Designing an antibody Fv against the sulfurtransferase TusA

The chemical problem at this site on TusA, a sulfurtransferase from Hyphomicrobiales, was how to cover a greasy patch surrounded by charge. Leucine, valine, proline and cysteine lay along a loop and a helix, among lysines, arginines and acidic residues. Burying nonpolar surface is generally favorable, but burying a charge without a partner is costly.

The target sequence: MTDETALDLDLSGLKCPLPVLRTAKALRGLPEGARLRVSCTDPMAAIDIPNLVRETGDRLDATERDGPLLRFTIRRGGAGPDPAG

The starting Fv: VH: QVQLVQSGGEVKKPGASVKVSCKASGYTSEDDLISWVRQAPGQGLEWMGWITNLIDVRKYAQKVQGRVSMTIDTHTSTANMELRSLRSDDTAVYYCAKGDVWDYFDEKEDSDEVWGQGTTVTVSS VL: DVVMTQSPLSLPVTLGQPASISCRSSQSLLDGNTNDLLSWFQQRPGQSPRRLIYKASTRDSGVPDRFSGSGSGTDFTLKISRVEAEDVGVYYCMQELHLPYTFGGGTKVEIK

Here is the predicted structure of the unmutated complex.
Amino acid sequence: MTDETALDLDLSGLKCPLPVLRTAKALRGLPEGARLRVSCTDPMAAIDIPNLVRETGDRLDATERDGPLLRFTIRRGGAGPDPAG
Amino acid sequence: QVQLVQSGGEVKKPGASVKVSCKASGYTSEDDLISWVRQAPGQGLEWMGWITNLIDVRKYAQKVQGRVSMTIDTHTSTANMELRSLRSDDTAVYYCAKGDVWDYFDEKEDSDEVWGQGTTVTVSS
Amino acid sequence: DVVMTQSPLSLPVTLGQPASISCRSSQSLLDGNTNDLLSWFQQRPGQSPRRLIYKASTRDSGVPDRFSGSGSGTDFTLKISRVEAEDVGVYYCMQELHLPYTFGGGTKVEIK
Repeated sequence: MTDETALDLDLSGLKCPLPVLRTAKALRGLPEGARLRVSCTDPMAAIDIPNLVRETGDRLDATERDGPLLRFTIRRGGAGPDPAG
Repeated sequence: QVQLVQSGGEVKKPGASVKVSCKASGYTSEDDLISWVRQAPGQGLEWMGWITNLIDVRKYAQKVQGRVSMTIDTHTSTANMELRSLRSDDTAVYYCAKGDVWDYFDEKEDSDEVWGQGTTVTVSS
Repeated sequence: DVVMTQSPLSLPVTLGQPASISCRSSQSLLDGNTNDLLSWFQQRPGQSPRRLIYKASTRDSGVPDRFSGSGSGTDFTLKISRVEAEDVGVYYCMQELHLPYTFGGGTKVEIK
């Protein structure tokens, strides 16, 4: 599958705007089709990270919440058809 | 060394708007963070907001939220701050400052922050 | 908003002597990476502010080593080991962890 490259980015404890900026930097370093999973505790990330993904043309595959923890799964764009759906 | 050159001082009436420009005279970077700080006469510094260059993220101080807009034009290396619905207590020197978004991460050990010369905005009836 | 309290408000110092400025934050400034997001600025008379210190103790590029920052959490100190004539001005601390970012009220350093 084209998503073998995966990176977990733990941004817990960081406050706006650091989570979205660090996410943006990480995405730029990933090859097409790679997956980035971002963990955050700042509630503003629920606005900032989806907006970022829309602007970069990447794909937000999942948003998860476990108490104060927010987790975003992002797929680096340009990878062709999404093999998982 | 980058220098920031700001637009000239302005006198405005209450209810008007002002736009202050801040032009970088050297290289700008995707990692730039442009902050705006003001200082009322005889007073301390007040943070107004910042805007990032890597992606278009803007955050404003609550006191000016709804009246302020900040932009960066990457083609001209110019940051702009517009403050609308001016009041007499908006009289201040307005500064722009350029820093690096990564200064506070362990990834970077040295940094240089540059400030513009200031723009005096006077709001009087 | 996080309140930043500086002391003293005015600090007359004899040339060549040390100076010490205190800054206290109403909330901890430690981020999730154990960095204290506290900066110190100098504003000489008639000039723009200049950042001296960031992350509580890291000097900005070109800042003389007579300036040092210390402290963690809520209590921070800026020291000038030997005050020079060019050090006259107002010094501000600023926290950069909690939006909106806030400055202390300033400390005016002057030569006696």

All structures and effects here were computed, and none was confirmed by experiment. Numbering runs sequentially along each chain. Binder residues carry VH or VL, and residues without a prefix belong to the target. Each candidate was made from, and compared with, the parent sequence, meaning the best design up to that point.

Candidate 1. VH D31K came with VL G32A/L99I/Y101K. VH D31 had formed a salt bridge with K25, while the VL residues grazed the loop between S12 and P17. Predicted affinity fell. No reliable pose emerged, so the cause was uncertain, though a lysine facing K25 could have turned attraction into repulsion.

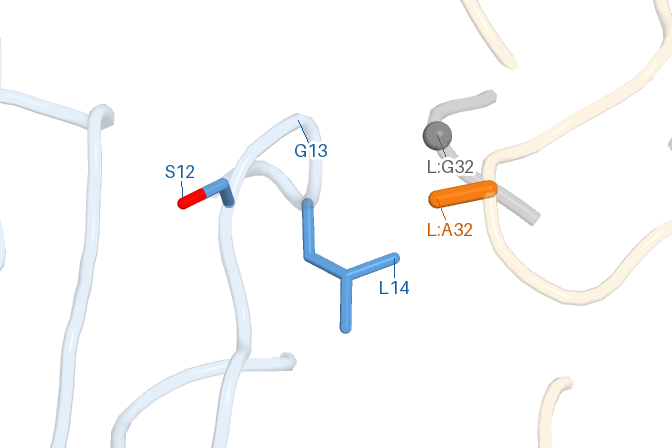
VL G32A beside target S12, G13 and L14, with the old side chain gray, the new one orange and target residues blue. In every panel, a dashed line is a polar contact in that particular model; the text follows the consensus of the predictions, so the two can differ.

Candidate 2. Next came VH E30S/F105I and VL G32S. VH E30 had paired with K25 and R28, VH F105 had rested on L18 and R22, and VL G32 had skimmed the loop. This candidate was predicted to bind more weakly. Its placement was uncertain; losing the acid's salt bridges was one possible cost.

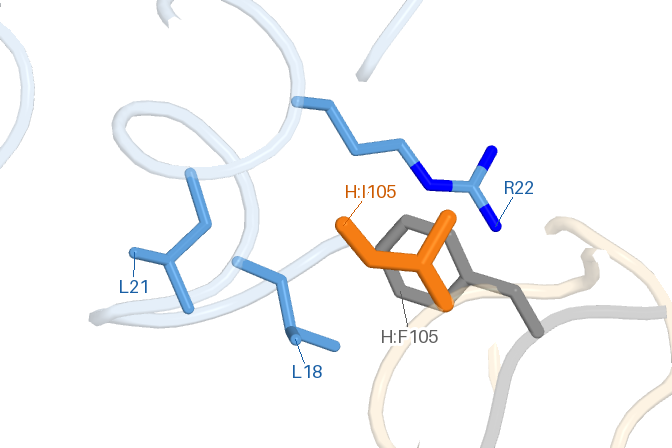
VH F105I with target L18, L21 and R22.

Candidate 3. VH T52S/L54I and VL N33D changed residues that had leaned on L21, leaned on R28, and brushed L14 and R22, respectively. Predicted affinity dropped. Without a trustworthy structure, these chemically modest edits offered no clear explanation.

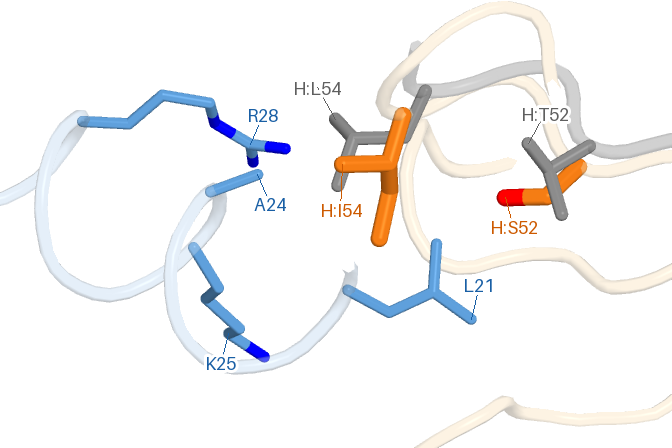
VH T52S/L54I with target L21, A24, K25 and R28.

Candidate 4. VH L54F/F105Y was combined with VL L99I/Y101W. VH L54 had contacted R28, VH F105 had contacted L18 and R22, and the VL pair had lain lightly against C16. Weaker binding was predicted. Three side chains had grown, but no dependable pose showed whether crowding mattered.

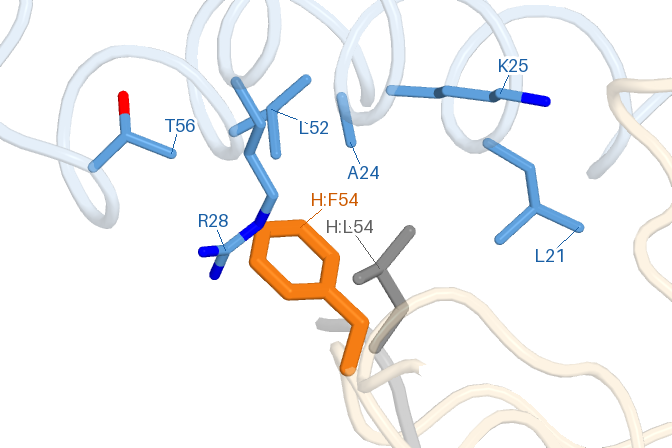
VH L54F with target L21, A24, K25, R28 and L52.

Candidate 5. The edits were VH D31N/T52L/W102F and VL L97H. VH D31 had paired with K25, VH T52 had touched L21, VH W102 had covered L21, R22 and K25, and VL L97 had met K15. Predicted affinity stayed about level. The pose was again unresolved, leaving the result unexplained, and the starting Fv remained the parent sequence.

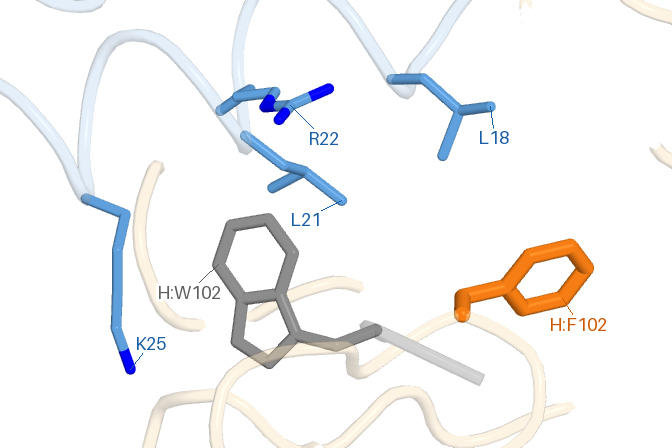
VH W102F, laid onto the earlier design's pose, with target L18, L21, R22 and K25.

Candidate 6. VH F105I was joined by VL N33Y/H98D/L99F. VH F105 had rested on L18 and R22; the three VL residues had only grazed L14 and R22, K15, and C16, respectively. The candidate was predicted to bind more tightly and became the parent sequence. VH I105 lay against L21, R22 and K25, and VL Y33 against L11, L14 and R22. VL D98 formed a salt bridge with K15, and VL F99 covered C16 and P17. Fuller coverage of the loop and a matched charge plausibly outweighed the loss of the VH E30 and VH E107 salt bridges to R28 and R22, although no edit was isolated.

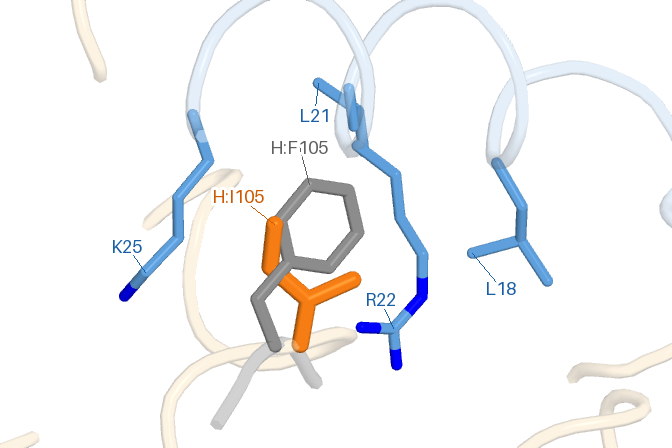
VH F105I, with the old binder laid onto the new pose, beside target L18, L21, R22 and K25.

Candidate 7. A single edit, VH V57M, replaced a valine that scarcely reached C16 and D48. Predicted affinity rose, and the edit was carried forward. The methionine settled against P17, suggesting that a longer, flexible, nonpolar side chain could span a gap that valine could not. Elsewhere, VL D31 gained contact with L18 but lost a salt bridge to R22.

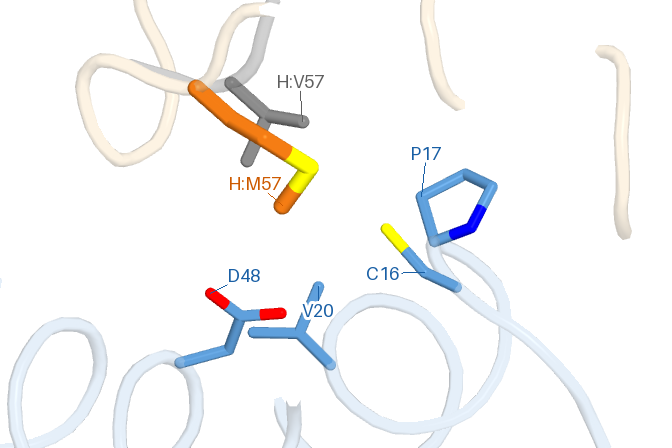
VH V57M with target C16, P17, V20 and D48.

Candidate 8. VH M57L came with VL G32S/F99L. The old residues had, in order, pressed on P17, brushed L14 and covered C16. Predicted affinity declined. VL S32 made a hydrogen bond to the S12 backbone and VL L99 kept C16, but VH L57 only skimmed P17, and VH Y104 lost its packing on P17, L18 and L21. Leucine, like valine, may have lacked methionine's reach.

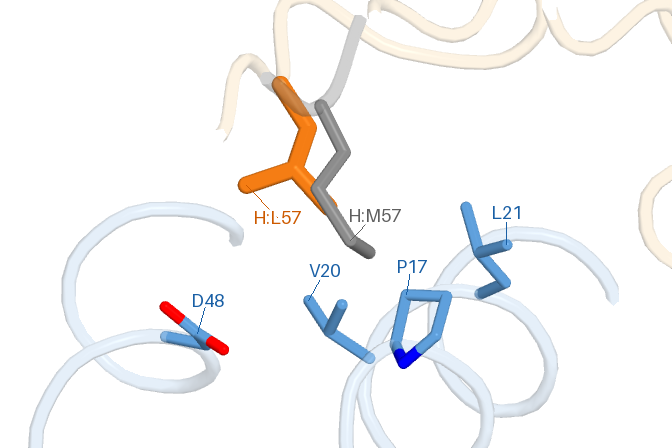
VH M57L, with the old binder laid onto the new pose, beside target P17, V20, L21 and D48.

Candidate 9. VH I55V/V101G/I105V accompanied VL F99R. VH I55 had contacted V20, D48 and L52; VH V101, L21; VH I105, L21, R22 and K25; and VL F99, C16. This Fv was predicted to bind more weakly. It adopted a different pose, in which VH V55 kept only V20 and the other three had no stable contact. Trimming three nonpolar side chains while charging a fourth probably removed too much packing.

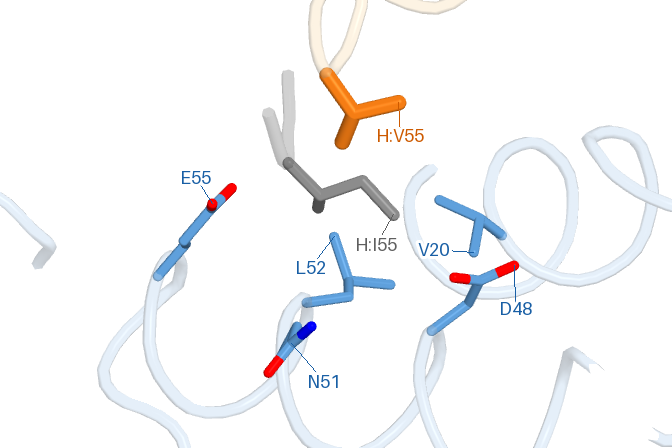
VH I55V with target V20, D48, N51, L52 and E55.

Candidate 10. VL G32S was tried alone, at a glycine that just brushed L14. Predicted affinity was essentially unchanged, and the parent sequence stayed. The serine grazed S12 and L14, apparently adding little despite some new packing elsewhere.

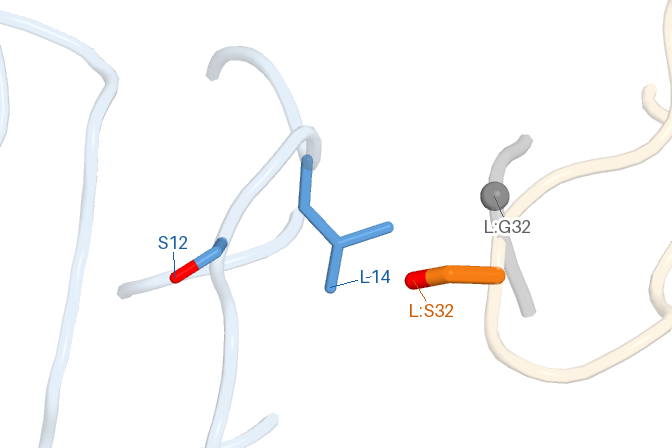
VL G32S with target S12 and L14.

Candidate 11. The edits were VH L54I/V101T/I105Y and VL Y33R. VH L54 had skimmed L21 and E55, VH V101 had rested on L21, VH I105 on L21, R22 and K25, and VL Y33 on L14 and R22. Predicted affinity fell sharply. The pose shifted, taking VH Y105 to L14 and VL R33 to S12, while VH I54 and VH T101 barely reached L21. Disrupted packing around L21 was a likely cause, perhaps compounded by adding positive charge at a basic surface.

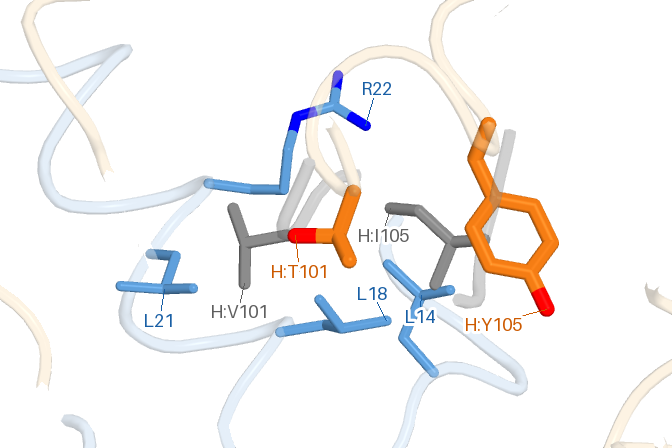
VH V101T/I105Y, with the old binder laid onto the new pose, beside target L14, L18, L21 and R22.

Candidate 12. VH L54R/V101F/Y104L came with VL Y101M. VH L54 had skimmed L21 and E55, VH V101 had rested on L21, VH Y104 had spanned P17, L18 and L21, and VL Y101 had grazed P17. Much weaker binding was predicted. No credible pose was found, but changing charge and shape at three positions around L21 may have spoiled the fit there.

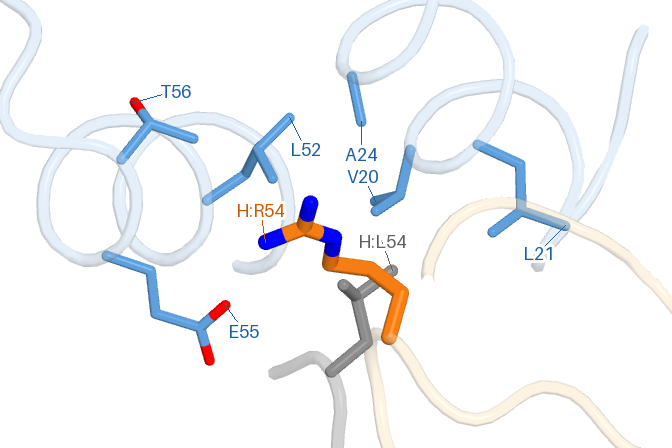
VH L54R with target V20, L21, A24, L52 and E55.

Candidate 13. VH L54F/D100S was paired with VL L97Y. VH L54 had lightly touched L21 and E55, VH D100 had no steady contact, and VL L97 had brushed K15. Predicted affinity rose greatly, making this the parent sequence. VH F54 lay on V20 and L21, VH W50 gained C16, and VH I55 gained N51 and E55. VH S100 still made no stable contact, and VL Y97 only grazed G13 and K15. A ring on the nonpolar helix face was an attractive explanation, but the edits were not separated, and VH L54F had also appeared in candidate 4, among different neighbors.

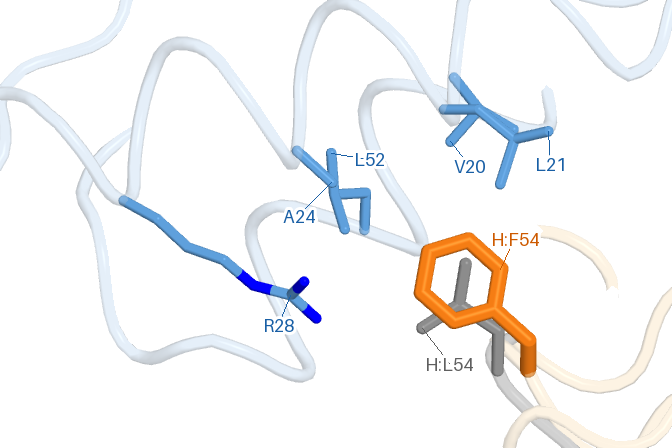
VH L54F with target V20, L21, A24, R28 and L52.

Candidate 14. VL G32S was made alone on this parent sequence, where the glycine still brushed L14. The candidate was predicted to bind more weakly. The serine formed a hydrogen bond to the S12 backbone and met G13, and VH E30 and VH D31 paired with R28. However, VH W50 lost C16, and VH I55 lost D48 and N51. The new polar contacts may have come at the expense of packing, a trade not apparent in candidate 10.

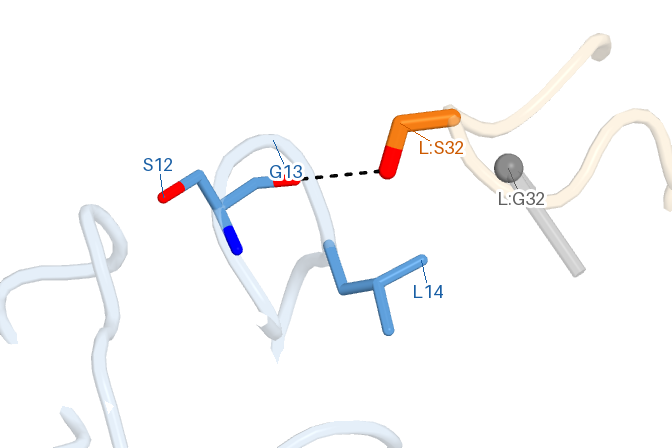
VL G32S with target S12, G13 and L14.

Candidate 15. VH I105V came with VL T58N/D60A/E96L. Only VH I105 had steadily touched the target, at L21, R22 and K25. Predicted affinity went down. The valine no longer reached K25, VL Y33 lost a hydrogen bond to the D10 backbone, and VH W50 lost C16. The VL edits made no lasting contacts, but removing two acids could have reduced attraction to this basic site.

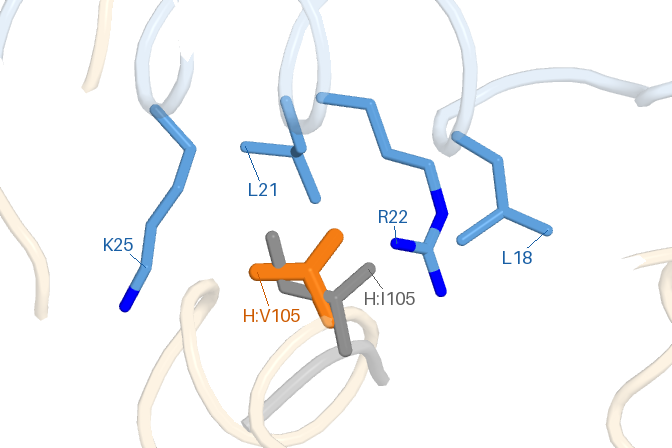
VH I105V with target L18, L21, R22 and K25.

Candidate 16. VL N35H replaced an asparagine that barely met R22. Weaker binding was predicted. The histidine had no stable target contact, VH Y104 lost L18 and L21, and VH W50 lost C16. The effect seemed indirect, as though the asparagine had helped position neighboring loops.

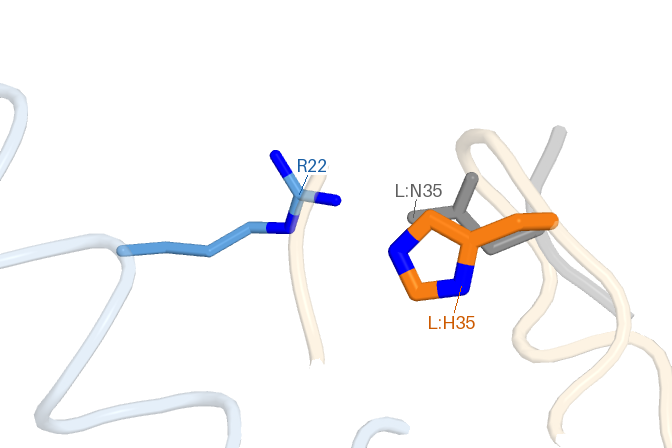
VL N35H with target R22.

Candidate 17. VH D56G/Y104W/I105V accompanied VL D31T. VH D56 had sat near the like-charged E55, VH Y104 on P17, L18 and L21, and VH I105 on L21, R22 and K25. VL D31 had touched L14 and L18 and was again paired with R22. Predicted affinity held roughly steady, and the edits were not kept. VH W104 preserved the tyrosine's contacts, and VH V105 kept L21 and R22 while making a backbone hydrogen bond to K25. Relief of the repulsion at E55 may have offset the lost R22 salt bridge.

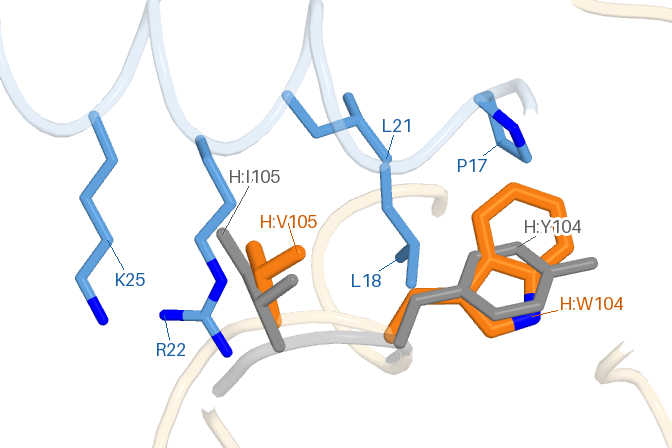
VH Y104W/I105V with target P17, L18, L21, R22 and K25.

Candidate 18. VH W102S/I105T was combined with VL D98N. VH W102 had covered L21 and R28, VH I105 had contacted L21, R22 and K25, and VL D98 had paired with K15. This Fv was predicted to bind far more weakly. VH S102 lost steady contact, VH T105 lost R22, and VL N98 merely grazed K15. Giving up a large ring and a salt bridge together probably accounted for much of the fall.

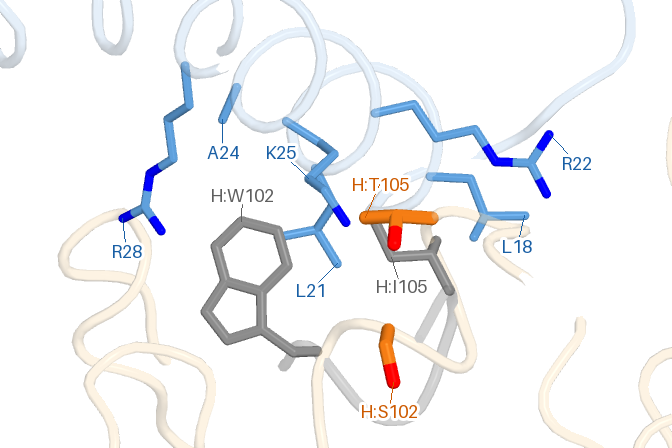
VH W102S/I105T with target L18, L21, R22, A24, K25 and R28.

The best design overall was candidate 13, carrying VH L54F/V57M/D100S/F105I and VL N33Y/L97Y/H98D/L99F. Its modelled interface was confident, and it was predicted to bind far more tightly than the starting Fv.

Its sequence: VH: QVQLVQSGGEVKKPGASVKVSCKASGYTSEDDLISWVRQAPGQGLEWMGWITNFIDMRKYAQKVQGRVSMTIDTHTSTANMELRSLRSDDTAVYYCAKGSVWDYIDEKEDSDEVWGQGTTVTVSS VL: DVVMTQSPLSLPVTLGQPASISCRSSQSLLDGYTNDLLSWFQQRPGQSPRRLIYKASTRDSGVPDRFSGSGSGTDFTLKISRVEAEDVGVYYCMQEYDFPYTFGGGTKVEIK

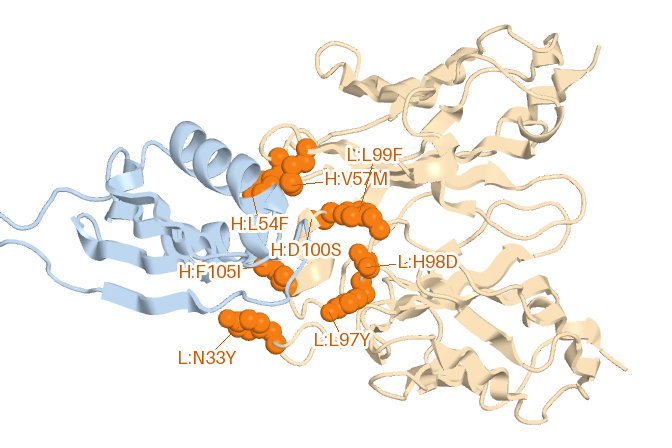
The whole final complex, with the target pale blue, the binder pale orange and the side chains that differ from the start shown as orange spheres.

What, then, did TusA want? Above all, the predictions favored nonpolar cover over the stretch from C16 to L21. Around L21 stood aromatic VH F54, W102 and Y104 and aliphatic VH V101 and I105, with tryptophan apparently tolerated at VH 104. VH I55 covered V20 and L52, while VH W50 and VL F99 covered C16. The clearest single gain came from a long, flexible methionine at VH 57, reaching P17; most other preferences were inferred from grouped edits.

At the rim, the predictions favored acids opposite bases, VL D98 at K15 and VL D31 at R22, with VL Y33 supplying a ring against L14 and a hydrogen bond to the D10 backbone. They favored keeping VL G32 and VL N35, despite their slight contacts. They argued against shrinking several central side chains or making them polar, against adding positive charge to this already basic site, and against gaining a peripheral hydrogen bond at the cost of central packing.